Editing a nanobody against a FeoA family protein

The surface covered by this nanobody lay on a FeoA family protein from Sediminispirochaeta, and took in the start of the chain, neighboring strands and loops, and one side of a helix. All structures and changes in binding described here were computed, not measured.

Target sequence: MGQLKEFRAGDNGTVIGFAPGSAQWKSRLLAMGMTVGTAFQVERVAPLGDPVEIMVRGSRITLRKGEAEALLVERRVS

Starting nanobody: QVQLQESGGGLVQPGGSLRLSCAASGLISSTYIMSWYRQAPGKERELVATTYSREDFTQYADSVKGRFTISRDNAKNTVSLQMNSLKPEDTAVYYCNLILFIRGRYYRYWGQGTQVTVSS

This is the structural model for those sequences.
């Protein structure tokens, strides 16, 4: 299951798509630079997965529940 | 069973064109994402283009924008990649990827790949 709220601080991931039914969140996510192939590192996941703070291209981004649930992600591990 | 079959690869000269196709069979959902990835020898697999089954949205890698066009035929569950102005650096195995959504879960499937070689 590729849900961002299951990540922990320090985890690295890559965006692999947007969840179905997420059109209202997709435009905001794209404006934040969250496109397929985007690498990120989780800085903080609050209880219940809202908010989630991530680092993308050197910038800190805070994602609310809807935005975090709209991202399909995979963990980057060795 | 979900299966993906790529076709259309081959050898072309620089500046040439190829059209890749990926046919999906065994789909039990109409909600999915189809993508083309490629992998050159000694390099990591990289995204090339993505299209969504239920939205009019596509995405391209910067290196192929303006040269490649992804298109989808919903009636045939087929995705195509028109590759124009091909360069030697486009040489790679091209893979079709499907993300299929079923009742709140998603599943990824990969094709076996089709070789594209751009060489004079």
């Amino acid at each position: 299951m590729g849900q961002l709220k299951e990540f922990r601080a320090g985890d690295n991931g890559t965006v692999i798509g947007f969840a179905p039914g997420s059109a209202q969140w997709k435009s905001r996510l794209l404006a934040m630079g969250m496109t397929v192939g985007t690498a990120f590192q989780v800085e903080r996941v609050a209880p219940l997965g809202d908010p989630v703070e991530i680092m993308v291209r050197g910038s800190r981004i805070t994602l609310r529940k809807g935005e975090a649930e709209a991202l399909l992600v995979e963990r980057r591990v060795s | 069973q979900v299966q993906l079959q790529e076709s259309g690869g081959g050898l072309v000269q620089p500046g040439g064109s190829l059209r890749l196709s990926c046919a999906a069979s065994g789909l039990i959902s109409s909600t999915y994402i189809m993508s083309w990835y490629r992998q050159a020898p000694g390099k990591e697999r990289e995204l090339v283009a993505t299209t969504y089954s239920r939205e009019d949205f596509t995405q391209y890698a910067d290196s192929v924008k303006g040269r490649f066009t992804i298109s989808r035929d919903n009636a045939k569950n087929t995705v195509s990649l028109q590759m124009n102005s091909l360069k030697p650096e486009d040489t790679a195995v091209y893979y079709c990827n499907l993300i299929l959504f079923i009742r709140g879960r998603y599943y990824r499937y990969w094709g076996q790949g089709t070789q594209v070689t751009v060489s004079s």

Residues are numbered sequentially along each chain, not by an antibody scheme, and belong to the binder unless marked as the target's. Initially, T31 in CDR1 rested on target P20, CDR2 covered target F18, K26 and V36, and CDR3 reached target M1, I16, L72 and E74. Each step edited the parent, meaning the best design so far, and was judged against it.

1. Together, S30T, T31D, R103G and R105T were predicted to be unfavorable for binding. Of these CDR1 and CDR3 residues, only T31 had steadily touched the target, at P20. Aspartate may suit that nonpolar ring poorly, but the variant had no reliable pose in which to check.

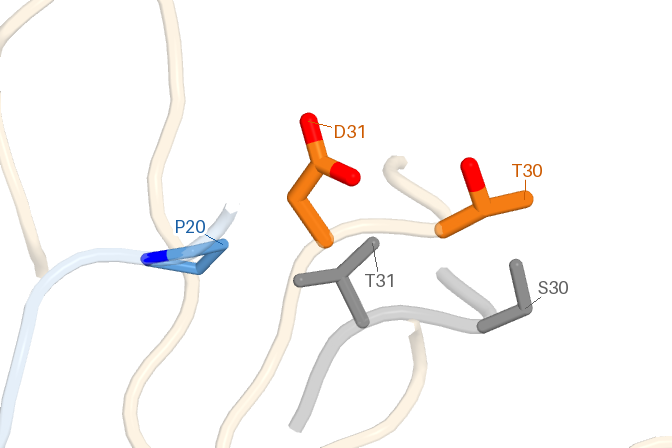
T31D and S30T near target P20, with old side chains gray, new ones orange and target residues blue. Here and below, any dashes link polar atoms that lie close in one sampled model; the text goes by what most predictions agree on, which may be fewer bonds.

2. Y52R, F57R, Y106K and R108Y: predicted binding deteriorated versus the parent. Aromatic residues lying against target F18, L30 and L72 became positively charged, while R108 lost the charge that had paired with target E74. No dependable pose emerged, and the blame could not be divided.

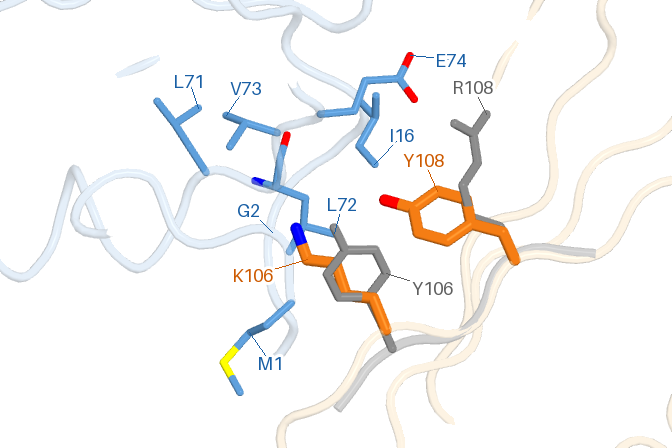
Y106K and R108Y, laid onto the parent's pose, near target M1, G2, L72 and E74.

3. In silico, the E55Y variant's affinity declined relative to the parent. E55, in CDR2, had formed a salt bridge with K26 on the target's helix. Neutral tyrosine could not supply that pairing, a plausible cost, though its placement remained uncertain.

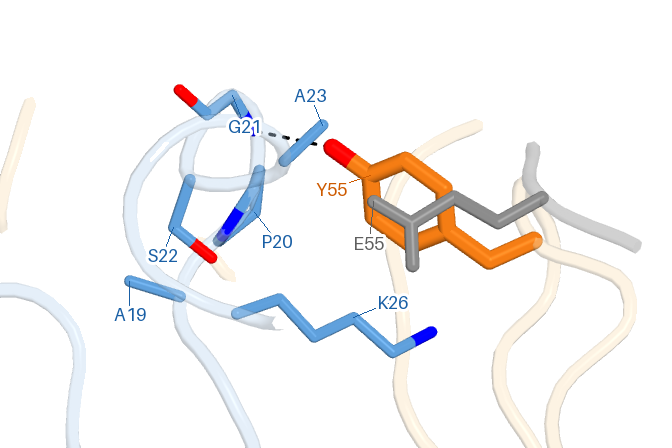
E55Y beside target A19 to A23 and K26.

4. Against the target, the Y52R variant was predicted to perform worse than the parent. Y52 had nestled against target F18 and hydrogen-bonded to its backbone. The complex could not be modelled with confidence, but flexible, charged arginine was probably a poor substitute for a ring offering both packing and a hydroxyl.

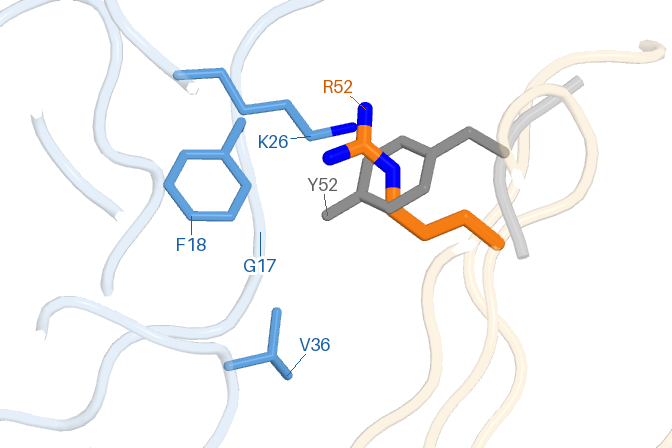
Y52R near target G17, F18, K26 and V36.

5. With F57D, the complex was expected to form more readily. F57 had leaned on target F18, K26 and L30, whereas aspartate formed a salt bridge with K26. The binder shifted: E55 gave up that lysine for a hydrogen bond to the target's G21 backbone, I99 reached target L72, and R105 paired with target E6, although Q59 lost its packing against target V36. Charge pairing from position 57 apparently outweighed the lost aromatic contact, and F57D was carried forward.

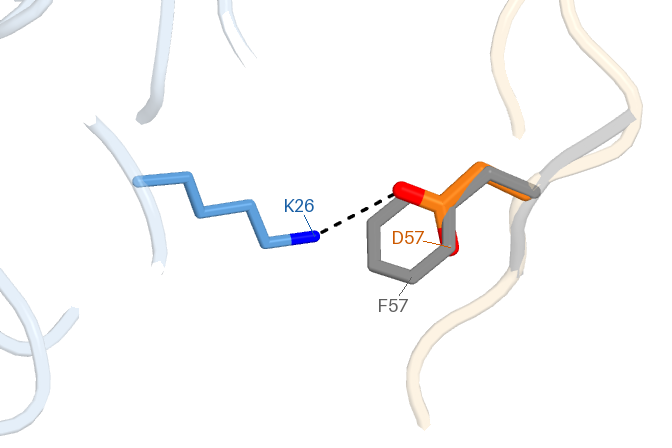
F57D beside target K26, with the earlier binder laid onto the variant's pose.

6. The combination T31D, R54G, E55D and D57F was strongly unfavorable for predicted binding. It removed the new salt bridge with target K26 and altered T31 and E55, both beside target P20. Undoing the previous edit likely contributed, but no trustworthy pose was available to show it.

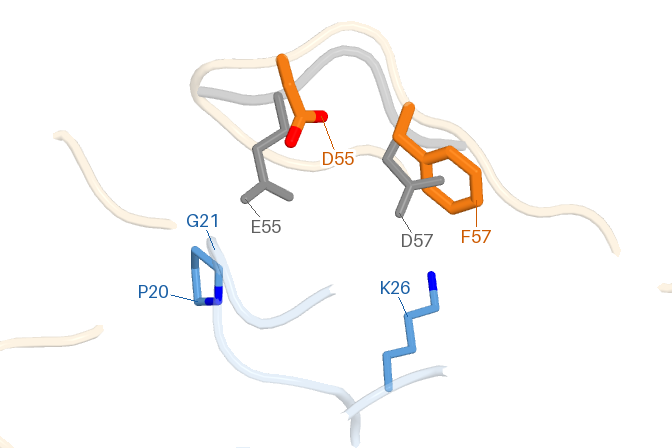
E55D and D57F, laid onto the parent's pose, near target P20, G21 and K26.

7. Y52K, F101Y, Y106I and R108Y: computed binding fell far below the parent's. Y52 had hydrogen-bonded to the backbone of target F18, Y106 to that of target G2 and V73, and R108 had paired with target E74. With these groups replaced, and F101 altered beside target P20, the binder found no convincing position.

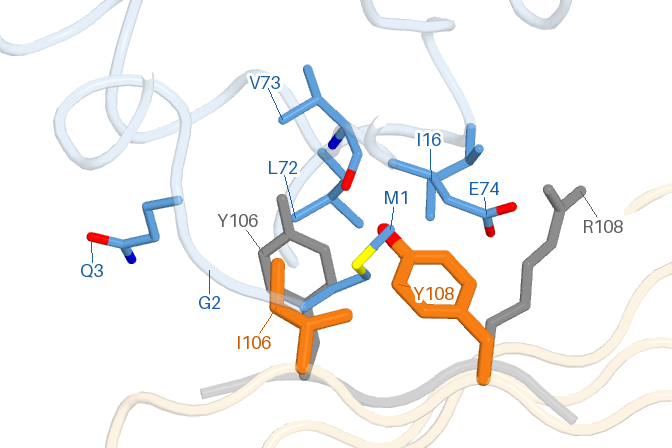
Y106I and R108Y, laid onto the parent's pose, near target M1 to Q3 and L72 to E74.

8. In silico, E55Y sharply lowered affinity relative to the parent, which now carried D57. Here E55 had touched target P20 and hydrogen-bonded to the G21 backbone. The tyrosine variant again lacked a clear pose, and this time a lost salt bridge could not be the explanation.

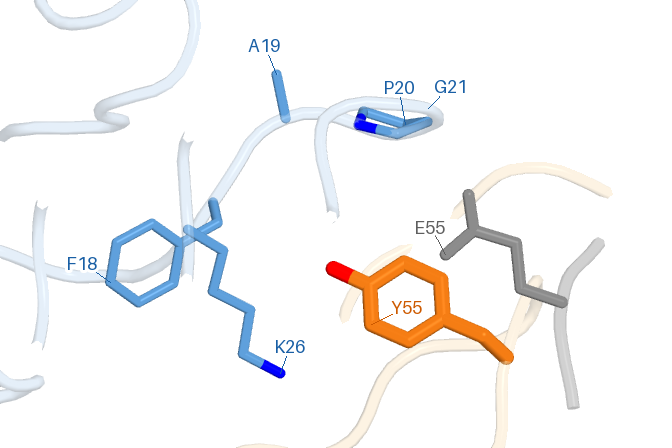
E55Y near target F18 to G21 and K26.

9. The F101W variant was predicted to perform worse than the parent. F101, in CDR3, had contacted target P20 and L72. The larger tryptophan ring may have crowded that space, though the modelled complex was too uncertain to confirm a clash.

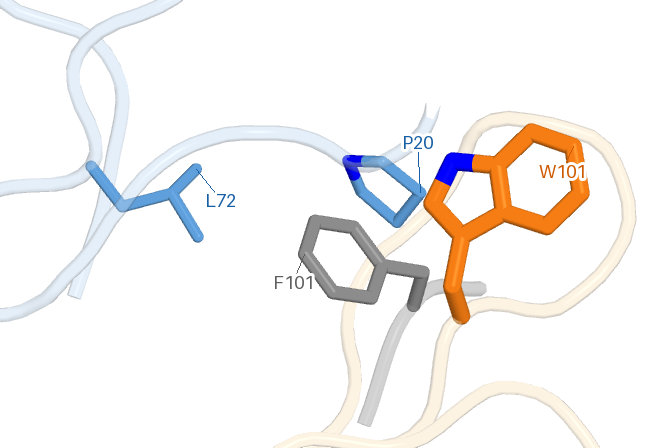
F101W near target P20 and L72.

10. With I33L, D57L, I99L and G104W, the complex was expected to form less readily. L57 lay against target F18 and K26 without pairing charges, and E55 took up that lysine again as the pose moved. L99 only grazed target I16, where isoleucine had met both I16 and L72, while L33 and W104 added little. The extra hydrophobic side chains seemingly failed to repay these losses.

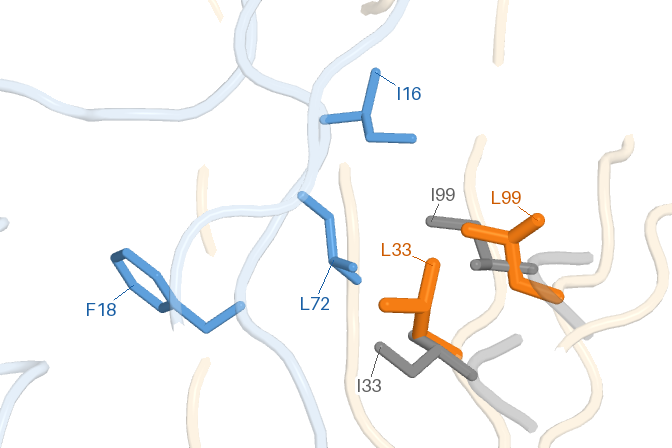
I99L and I33L near target I16, F18 and L72.

11. Together, T50V, R54T, E55Y and Y106R were predicted to be strongly favorable for binding. In a shifted pose, Y55 stretched along target F18, A19, P20, A23 and K26, hydrogen-bonding to the backbone of A19, S22 and A23. V50 made a new hydrophobic contact with target V36, and T54 brushed target P20. CDR3 gave ground: R106 kept only target M1, and I99 and F101 left target L72. Because E55Y alone had twice scored worse, its fit here probably depended on one or more companion edits. All four were carried forward.

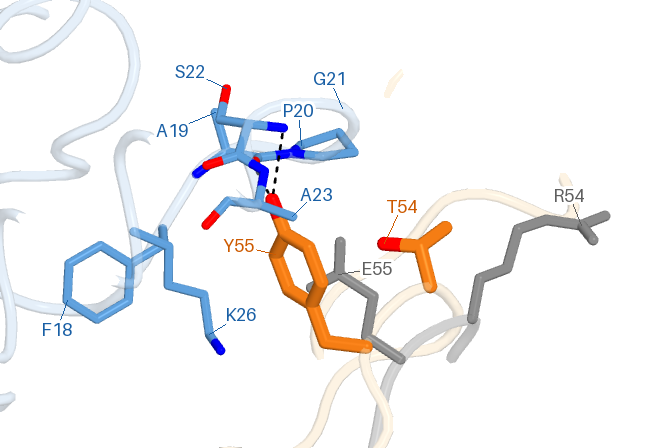
E55Y and R54T near target F18 to A23 and K26, with the earlier binder laid onto the variant's pose.

12. T31I, Y52L, Y55I and F101I: predicted binding deteriorated steeply versus the parent. All four residues had lain against target F18 or P20, and the aliphatic replacements could not reproduce the tyrosines' side-chain hydrogen bonding. No credible pose resulted, suggesting that hydrophobicity alone was not enough here.

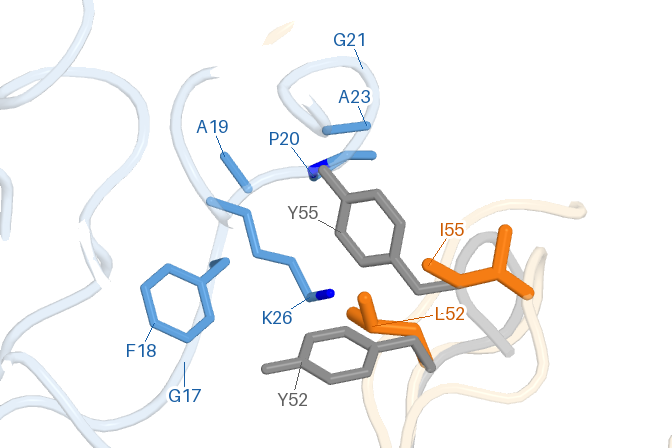
Y55I and Y52L, laid onto the parent's pose, near target G17 to G21, A23 and K26.

13. In silico, the D57Y variant's affinity dropped far below the parent's. Tyrosine rested against target F18 and K26 but sacrificed the salt bridge, and Y55 lost its hold on target F18 and A19. New contacts, from framework Y37 to target E74 and from F101 to target L72, evidently did not compensate. This single edit reinforced the case for a small acidic residue at 57.

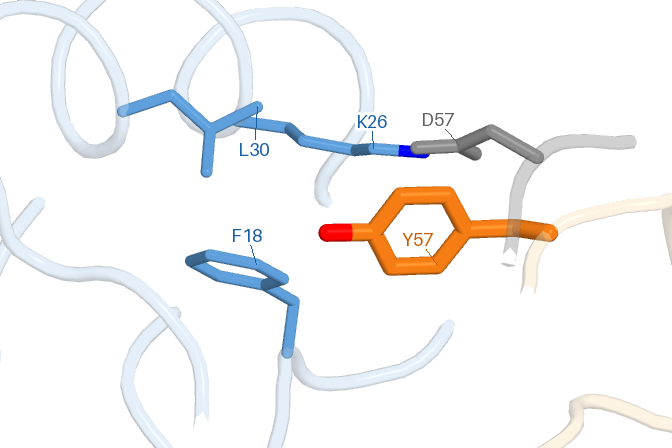
D57Y near target F18, K26 and L30.

14. The variant carrying Y52F, T54F, D57W and R108H was predicted to perform worse than the parent. The salt bridges with target K26 and E74 disappeared, and F52, lacking a hydroxyl, lost the bond to the target's F18 backbone. In the altered pose, F54 met target P20 and W57 met target V36, but L47 and V50 left that valine. The added rings apparently could not replace the polar anchors.

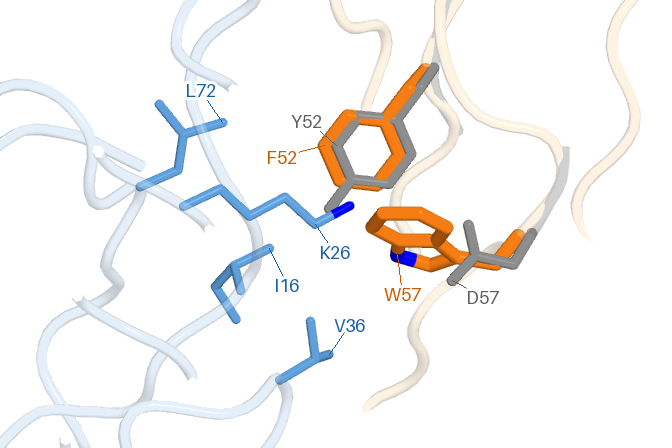
Y52F and D57W near target I16, K26, V36 and L72, with the earlier binder laid onto the variant's pose.

15. With V50T, Y55E, D57M and R106Y, the complex was expected to form far less readily. E55 paired with target K26 but lacked tyrosine's broad contact with the loop, M57 lay against target F18, and T50 scarcely reached target V36. Y106 regained target L72. A salt bridge to K26 was therefore still present, but seemed insufficient without the parent's other CDR2 contacts.

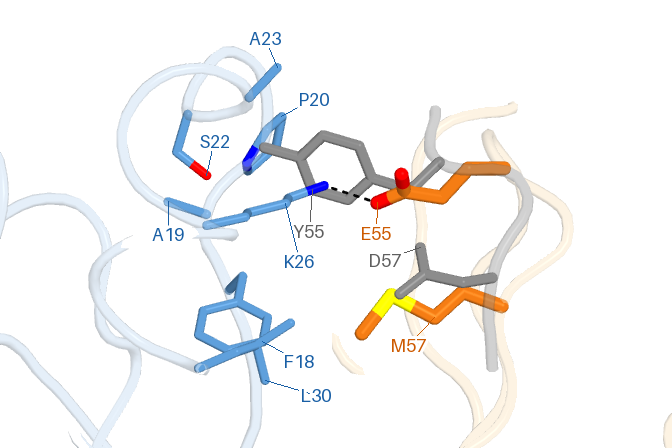
Y55E and D57M near target F18 to P20, S22, A23, K26 and L30.

16. The set Y52L, F101S, R106K and R108S was highly unfavorable for predicted binding. It removed the rings facing target F18 and P20, changed both arginines beside target M1, and took away the partner of target E74. The binder could not be placed reliably, so no single cause stood out.

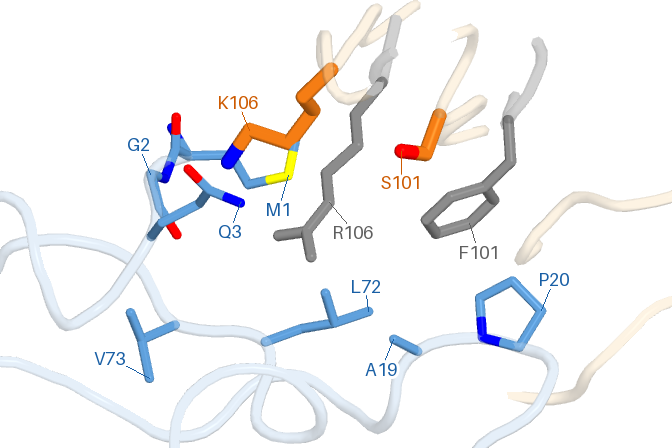
R106K and F101S, laid onto the parent's pose, near target M1 to Q3, P20 and L72.

17. Y55F, D57Y, F101W and R108E: computed binding deteriorated greatly versus the parent, and the pose was unresolved. D57Y and F101W had each been detrimental alone. In addition, F55 lacked the hydroxyl that could bond to the target's loop backbone, and E108 put a negative charge where arginine had paired with target E74.

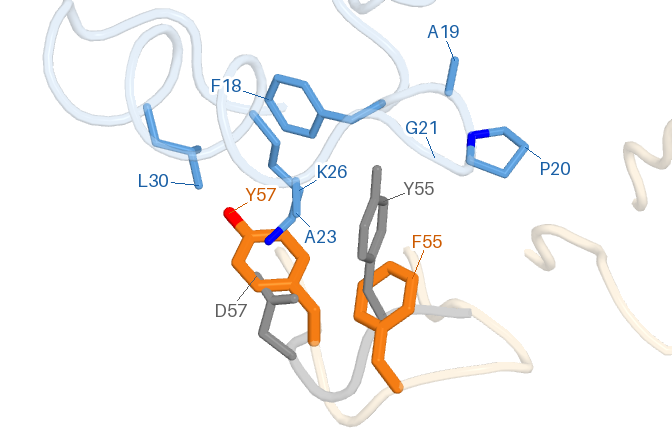
Y55F and D57Y, laid onto the parent's pose, near target F18 to G21, A23, K26 and L30.

The best design came from step 11 and carried T50V, R54T, E55Y, F57D and Y106R. It was predicted to bind far better than the start, with moderate confidence in its interface.

Final nanobody: QVQLQESGGGLVQPGGSLRLSCAASGLISSTYIMSWYRQAPGKERELVAVTYSTYDDTQYADSVKGRFTISRDNAKNTVSLQMNSLKPEDTAVYYCNLILFIRGRRYRYWGQGTQVTVSS

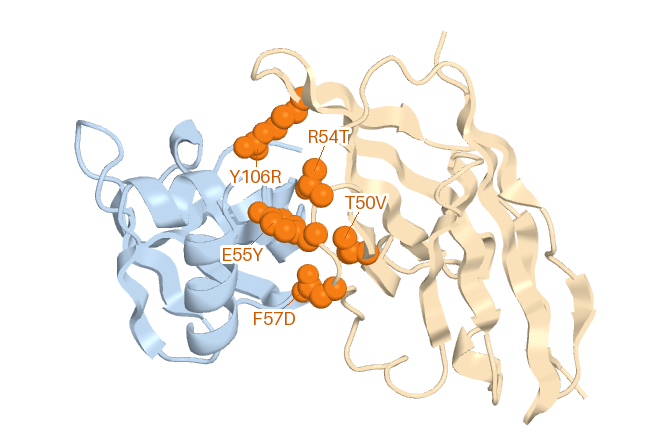
The final complex, with the target pale blue, the binder pale orange and side chains that differ from the start as orange spheres.

The predictions favored a binder whose CDR2 gripped the target from F18 to K26. The clearest preferences were aspartate at 57, opposite target K26, and tyrosine at 52, offering a ring and a backbone hydrogen bond to target F18. Tyrosine at 55 covered the adjoining loop, but was favored only when introduced with V50, T54 and R106.

Around that center, the preferred design placed nonpolar L47 and V50 against target V36, T31 and F101 against target P20, and I99 and R106 against target M1. R108 supplied a positive charge for target E74, though it was never tested alone. The predictions argued against aromatic residues at 57, arginine at 52, tryptophan at 101, and trading hydrogen bonds or salt bridges for hydrophobic bulk.